# Mutating a minibinder against a bacterial N-acetyltransferase

Target, a bacterial N-acetyltransferase: MPRIEVTRTYLELLKPGDLVAAPSSDPRLRLERVDECPASFHRYLYAEVGRAYHWVDRLEWTDEETLAYLASPGVTLWVLYCGGAPAGYFELKRHEDGSVEIAYFGLLPEFTRRGFGKHLLTEAVRLAWAQGARRVWLHTCTLDDPAALPNYVARGFRPFRTEGYATDVP

Starting minibinder: MSRRDDDDDDSSSDDDRELTPDERDEAEIMLQVIIQMEKYLEQNDDDDDDEDKKDIRNIIKRFLEQLKKHKKQ

Modelled complex:
């Protein structure tokens, strides 16, 4: 398996006013919290959003591991629908230090390039603040969508850490 | 052969002060982010008038200005 070098960048918002909001006015968009998520639905979202970007770590999760993660304290799952179809999703994870991580964020391939990404990020950040976050943060790496880092910075996220590592790419 | 130094500039040895570890880390982070954003702009050159690309170019300019301040300090 080829090994490649990956750079991971961590980004944060320290206060609600730092967000550069870019919501969509598309009336077909609905954001829903998913409280009783089947493991297969989470797997579908993860697999489809991450298909082009080497999201592989969770593909080996059993249903039990998936459900245990989704039941973890502080984890909430949010799905963006467009006209009744899943268009994207994110997870919010509250940490013991009072921060909220936007863990796993993205659009299904069929719904890119419509302004939905910056809309979804705006919604995720607003929901994280509504949960009482002291800080909102995320990370992205060079295997992710090349638009991800620019989108986070354009929405007001400030990079605060990078790390390099090597990984195998199937 | 002309000098590579900018002798007509008001630069001084004060620009040579050593960065603190935190300042060095911030400069490295900014540089890596700039590199990634420039690569993104190159890959999507067909849509140069995109409002998001204009925003990204302005952000890169701002980061470069901040990086220059780190070198002077």
């Amino acid at each position: 398996m080829p090994r490649i070098e990956v750079t991971r960048t961590y980004l944060e918002l320290l206060k609600p006013g730092d967000l550069v909001a870019a919501p969509s006015s598309d009336p077909r968009l609905r954001l829903e919290r998913v409280d009783e998520c089947p493991a297969s639905f989470h797997r579908y979202l993860y697999a489809e959003v991450g298909r082009a970007y080497h999201w592989v770590d969770r593909l080996e999760w059993t249903d039990e591991e998936t459900l245990a993660y989704l039941a973890s304290p502080g984890v909430t799952l949010w799905v963006l629908y467009c006209g009744g179809a899943p268009a994207g999703y994110f997870e919010l994870k509250r940490h013991e230090d009072g921060s909220v991580e936007i863990a796993y964020f993205g659009l299904l391939p069929e719904f890119t390039r419509r302004g939905f990404g910056k809309h979804l990020l705006t919604e995720a950040v607003r929901l994280a603040w509504a949960q009482g976050a002291r800080r909102v943060w995320l990370h992205t790496c060079t295997l992710d969508d090349p638009a991800a880092l620019p989108n986070y910075v354009a929405r007001g996220f400030r990079p605060f850490r990078t790390e390099g590592y090597a990984t195998d790419v199937p | 052969m002309s000098r590579r130094d900018d002798d007509d500039d008001d630069s001084s040895s004060d620009d040579d002060r050593e960065l603190t570890p935190d300042e060095r880390d911030e400069a490295e982070i900014m540089l890596q982010v700039i590199i990634q954003m420039e690569k993104y702009l190159e890959q999507n050159d067909d849509d140069d008038d995109d409002e998001d690309k204009k925003d990204i170019r302005n952000i890169i300019k701002r980061f470069l200005e901040q990086l220059k301040k780190h070198k002077k300090q």

The target site combined a largely nonpolar helical surface (A147, L149, P150, V153 and A154) with neighbouring strands carrying T7, T9 and R158 to T162. T142 and P146 lay in loops, and R113, K118 and R155 supplied positive charge. The binder faced this site with I29, Q32, V33, Q36, M37 and Y40 on its first helix, and D52, I56, I59 and F63 on its second.

All structures and outcomes were computed, with nothing measured in the laboratory. Each mutant was compared with the parent sequence, the best design so far, and its mutations were kept only if it ranked higher. Mutated positions always belong to the binder.

## Q to T at position 32, F to Y at position 63

This mutant ranked higher and became the parent sequence. T32 still packed against target T162 but lost the glutamine's hydrogen bond, while Y63 kept an aromatic ring on target P159. These contacts did not explain the gain.

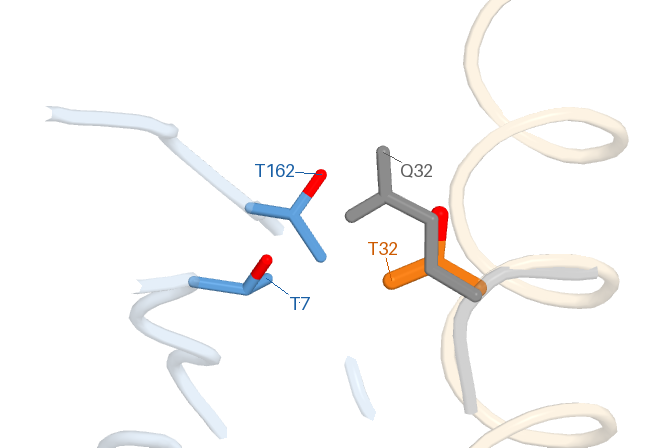
Q to T at position 32 beside target T7 and T162, with the old side chain gray, the new one orange and target residues blue. These views use one predicted model apiece and draw its polar contacts as dashes; the description keeps to bonds found in a majority of the models.

## Q to E at position 36, Y to E at position 40, D to E at position 55, Y to F at position 63

Predicted affinity was much lower. E36 lost target L149, and E40 kept only P146 of the tyrosine's partners, giving up A147 and P150. E55 gained a salt bridge to target R155 and F63 added V153, but placing carboxylates beside a nonpolar surface probably cost more.

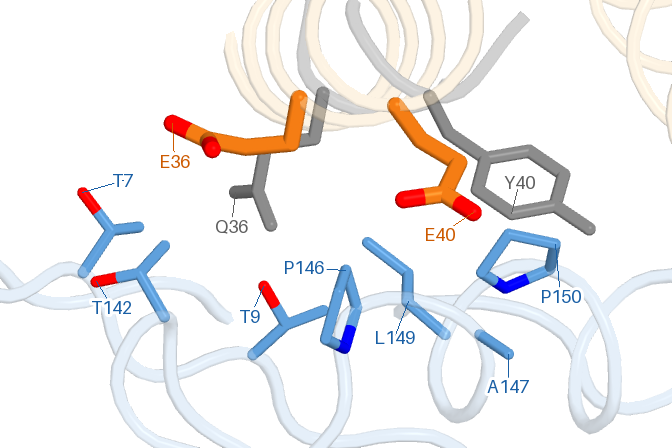
Y to E at position 40 and Q to E at position 36, with target T142, P146, A147, L149 and P150.

## R to G at position 17, I to T at position 29

The ranking was essentially unchanged. Position 17, in a loop, had no lasting target contact in either form. T29 lost the isoleucine's packing on target F160 but hydrogen-bonded to the backbone of T162, possibly an even exchange.

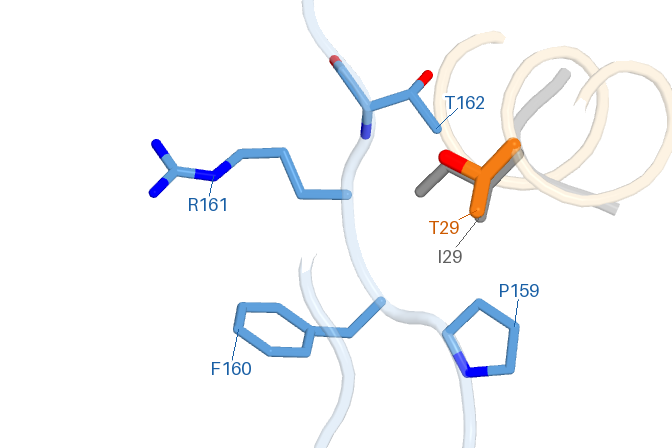
I to T at position 29, with target P159 to T162.

## Q to N at position 36, I to T at position 59

Together, these mutations were predicted to impair binding severely. The shorter N36 no longer reached target T142, and the smaller, more polar T59 kept V153 but lost A154. Thinner packing from both helices was a plausible cause.

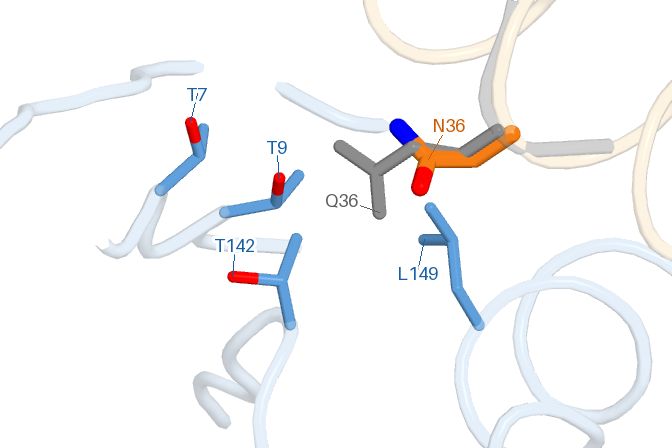
Q to N at position 36, with target T7, T9, T142 and L149.

## Y to K at position 40, D to S at position 52, I to V at position 59, Y to F at position 63

The mutant ranked far lower and could not be placed reliably on the target. It lacked both the ring that had covered target P146, A147 and P150 and the acid that had paired with K118, but its own contacts could not be read.

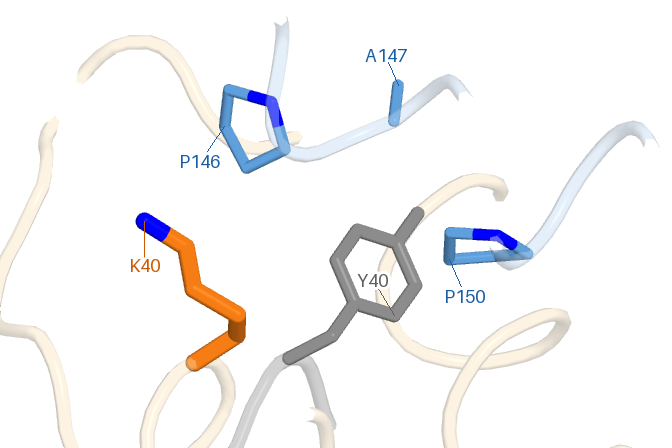
Y to K at position 40, with target P146, A147 and P150.

## I to Q at position 29, Y to A at position 40, D to Y at position 52, I to M at position 59

This combination was predicted to bind much more weakly. Q29 hydrogen-bonded to the backbone of target F160 but lost R161 and T162, and A40 touched only P146. Y52 traded the K118 salt bridge for packing on A147, and M59 added P150. These additions apparently could not replace the lost contacts.

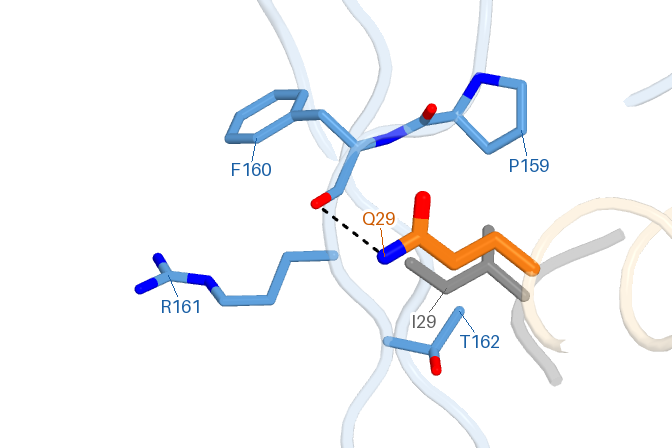
I to Q at position 29, with target P159 to T162.

## M to Y at position 37, D to E at position 52, D to W at position 55, I to L at position 56

Predicted affinity was far lower, and no dependable binding pose emerged. M37 and I56 had rested on target V153 and P150, respectively, while D55 had only grazed R155. Two new aromatic rings may have crowded the interface.

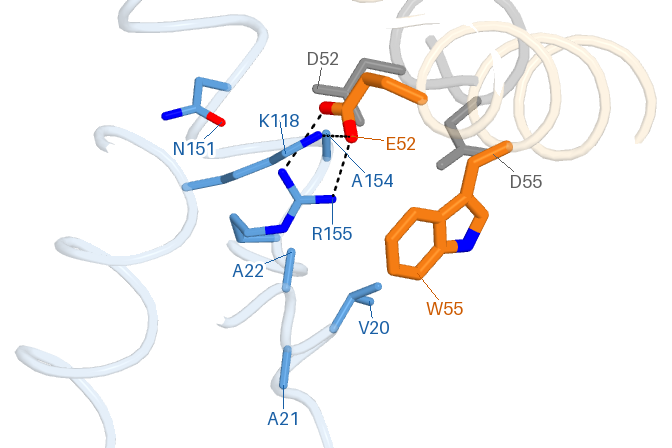
D to E at position 52 and D to W at position 55, with target K118, N151, A154 and R155.

## I to Y at position 29, Y to L at position 40, D to L at position 52, Y to I at position 63

The mutant ranked lower. Y29 kept the isoleucine's partners, and L52 exchanged its salt bridge for packing on target A147 and P150. However, L40 held only target P146, and I63 lost P159. Aliphatic side chains seemed poor substitutes for the rings, whose flat faces suit proline.

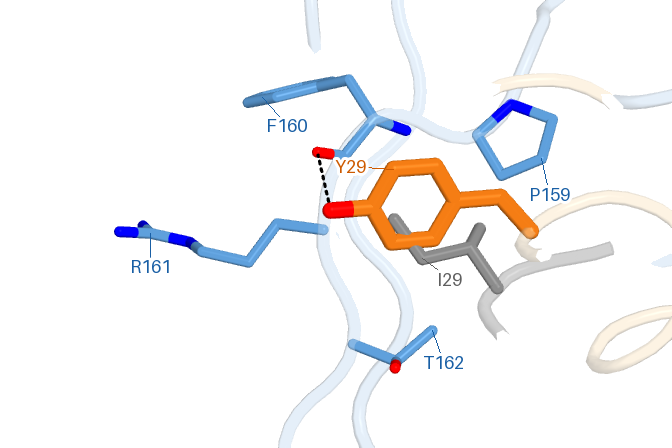
I to Y at position 29, with target P159 to T162.

## V to I at position 33, Q to E at position 36, Y to N at position 40, D to G at position 52

These mutations were predicted to impair binding greatly. I33 added target T9 to the valine's L149 and P159, but E36 lost L149, N40 only brushed P146, and G52 could form no salt bridge. Reduced coverage of the target's helical surface was again a likely cost.

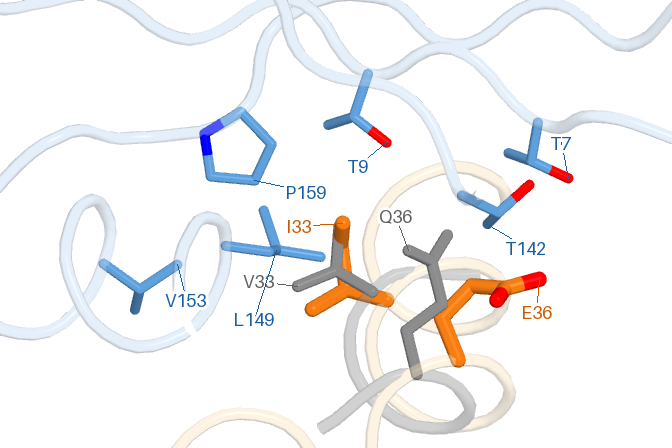
V to I at position 33 and Q to E at position 36, with target T9, T142, L149 and P159.

## D to R at position 49, D to E at position 52

Predicted affinity stayed about level. R49, in the loop between the helices, approached the like-charged target R113, and E52 lost the K118 salt bridge. Binder D46 replaced D47 as the partner of R113, suggesting that this acidic loop could rearrange its charge pairs cheaply.

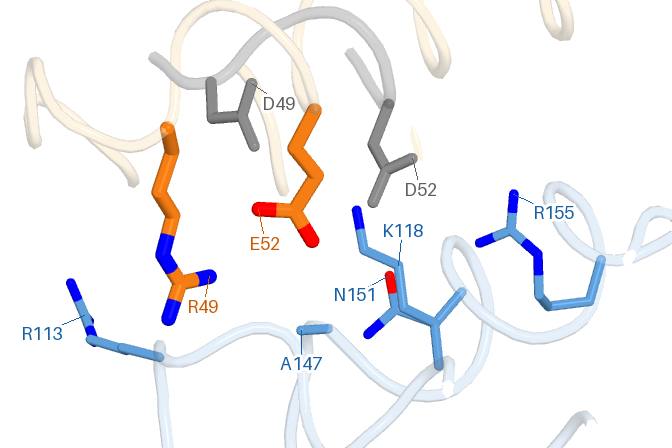
D to E at position 52 and D to R at position 49, with target R113, K118 and R155.

## V to M at position 33, D to E at position 52

This pair ranked far lower. M33 touched target L149 and P159, as valine had, while E52 lost the salt bridge and made no lasting contact. Because E52 had been tolerated alongside R49, suspicion fell on the longer methionine, although the contacts showed no clear defect there.

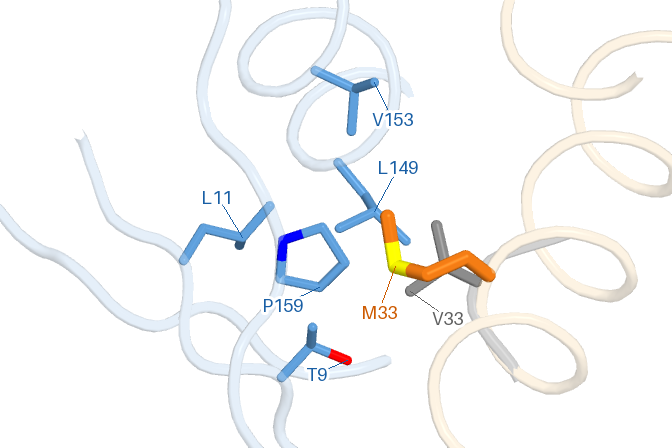
V to M at position 33, with target T9, L149, V153 and P159.

## I to V at position 29, D to E at position 52, I to V at position 56, Y to E at position 63

The mutant was predicted to bind more weakly. V29 lost target T162, E52 lost K118, and V56 stayed on P150. E63 formed a salt bridge with target R158 but left P159, perhaps a poor exchange for aromatic packing.

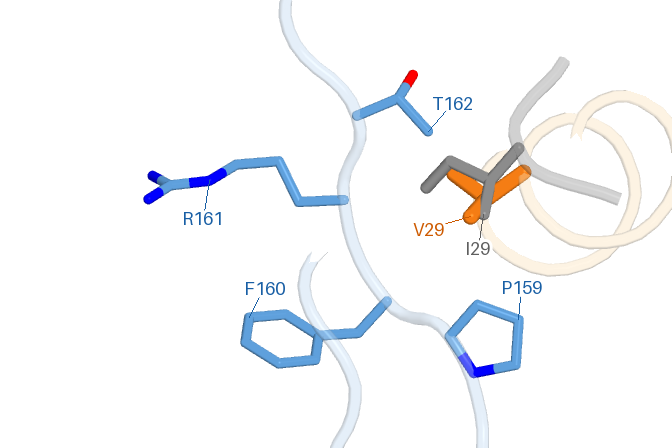
I to V at position 29, with target P159 to T162.

## Y to W at position 40, D to S at position 49, I to V at positions 56 and 59

The mutant ranked about level with the parent sequence. W40 covered target P146, A147 and P150 as tyrosine had, suggesting that either large ring served. S49 made no lasting contact, V56 kept target P150, and V59 lost A154. The binder also shifted, and its D55 paired with target R155.

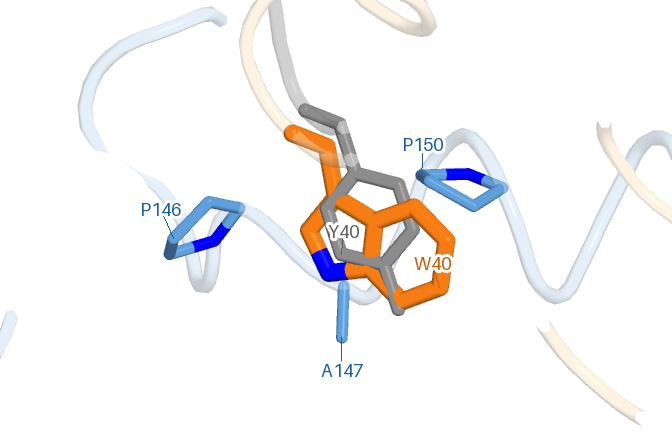
Y to W at position 40, with target P146, A147 and P150.

## T to Y at position 32, M to L at position 37, D to E at position 47, Y to W at position 63

These mutations were predicted to improve binding, and the mutant became the parent sequence. Y32 packed on target T7 instead of T162, L37 added P150 to V153, and W63 spanned V153 and P159. E47 lost the salt bridge to target R113. Broader nonpolar packing may have produced the gain, though no single mutation could be credited.

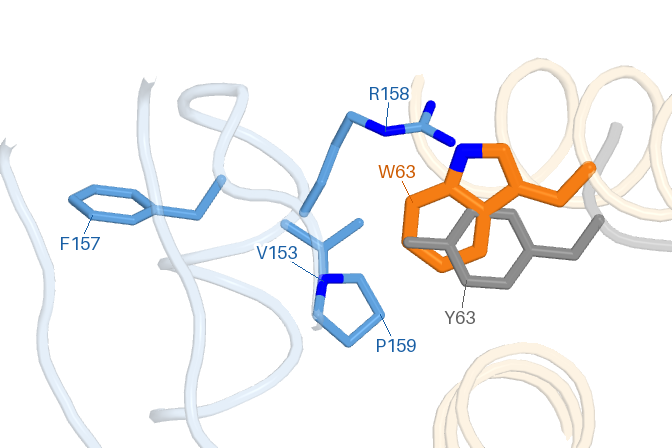
Y to W at position 63, with target V153, F157, R158 and P159.

## E to D at position 47, D to G at position 52, I to V at position 56, I to T at position 59

Predicted affinity was lower. In the new parent sequence, D52 had paired with target K118 and R155 and packed on A154, all of which glycine gave up. V56 also lost A154, whereas D47 and T59 touched the same residues as before. Uncovering A154 and removing the charge pairs probably both contributed.

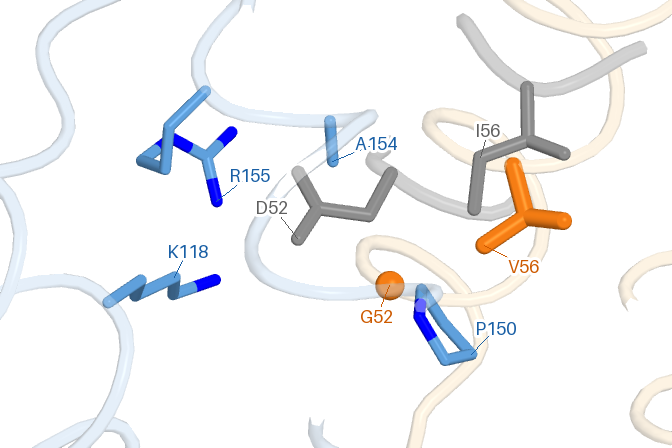
D to G at position 52 and I to V at position 56, with target K118, P150, A154 and R155.

## E to D at position 26, E to R at position 42

The ranking hardly moved. Neither position on the first helix held a target contact before or after mutation, which probably explained why even a charge reversal was tolerated.

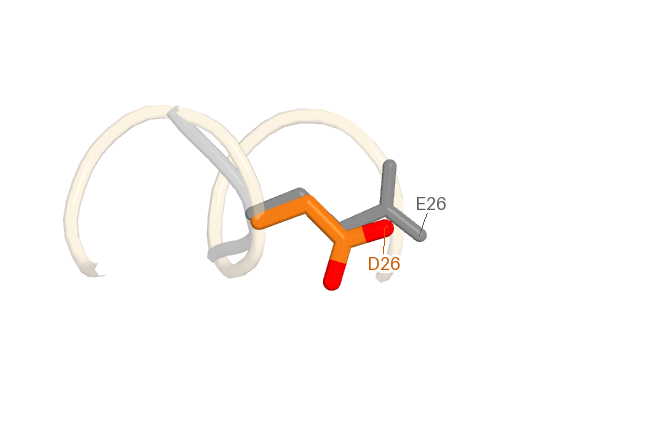
E to D at position 26, with no target residue close enough to be drawn.

## V to I at position 33, L to H at position 37, D to L at position 49, Q to S at position 66

The mutant ranked far lower, with no trustworthy pose. In the parent sequence, V33 and L37 had covered target L149, P150, V153 and P159, D49 had paired with K118, and Q66 had hydrogen-bonded to R158. A polar histidine amid that nonpolar packing was one possible cause.

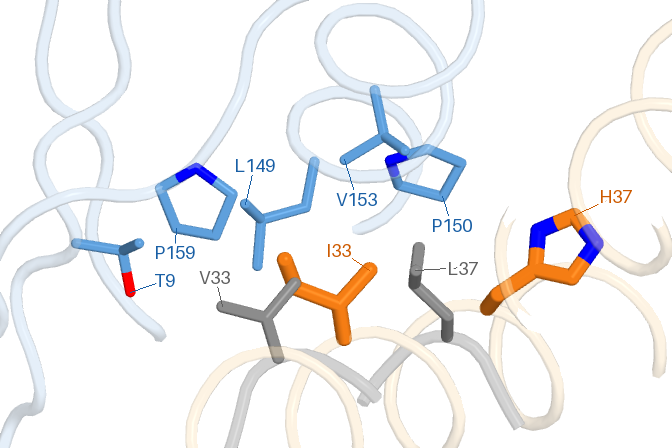
V to I at position 33 and L to H at position 37, with target L149, P150, V153 and P159.

## The final design

The best design overall was: MSRRDDDDDDSSSDDDRELTPDERDEAEIMLYVIIQLEKYLEQNDDEDDDEDKKDIRNIIKRWLEQLKKHKKQ

It ranked higher than the start and had a confidently predicted interface. Four mutations separated the two: Q to Y at position 32, M to L at position 37, D to E at position 47 and F to W at position 63.

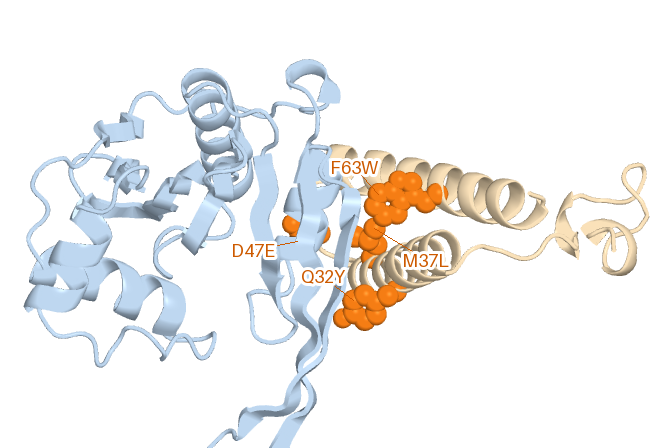
The final complex, with the target pale blue, the binder pale orange and side chains that differ from the start as orange spheres.

## What this target wants from a binder

The predictions favored a nonpolar binder face: V33 on target L149 and P159, L37 on P150 and V153, and I56 and I59 across P150, V153 and A154. Large aromatics flanked it, with Y or W at position 40 over target A147 and P150, and W63 over V153 and P159. Along the target's strands, the best design placed I29 on P159 to T162, Y32 on T7 and Q66 on R158. Binder acids D49 and D52 met the target's basic rim, although individual salt bridges appeared replaceable.

The predictions disfavored nonaromatic residues at positions 40 and 63, enlarging V33, replacing Q36 with E or N, placing Y or H at position 37, and placing T at position 59. Each was tried only alongside other mutations, so these remained inferences. Overall, the predictions favored preserving close nonpolar packing over trading it for new charge pairs.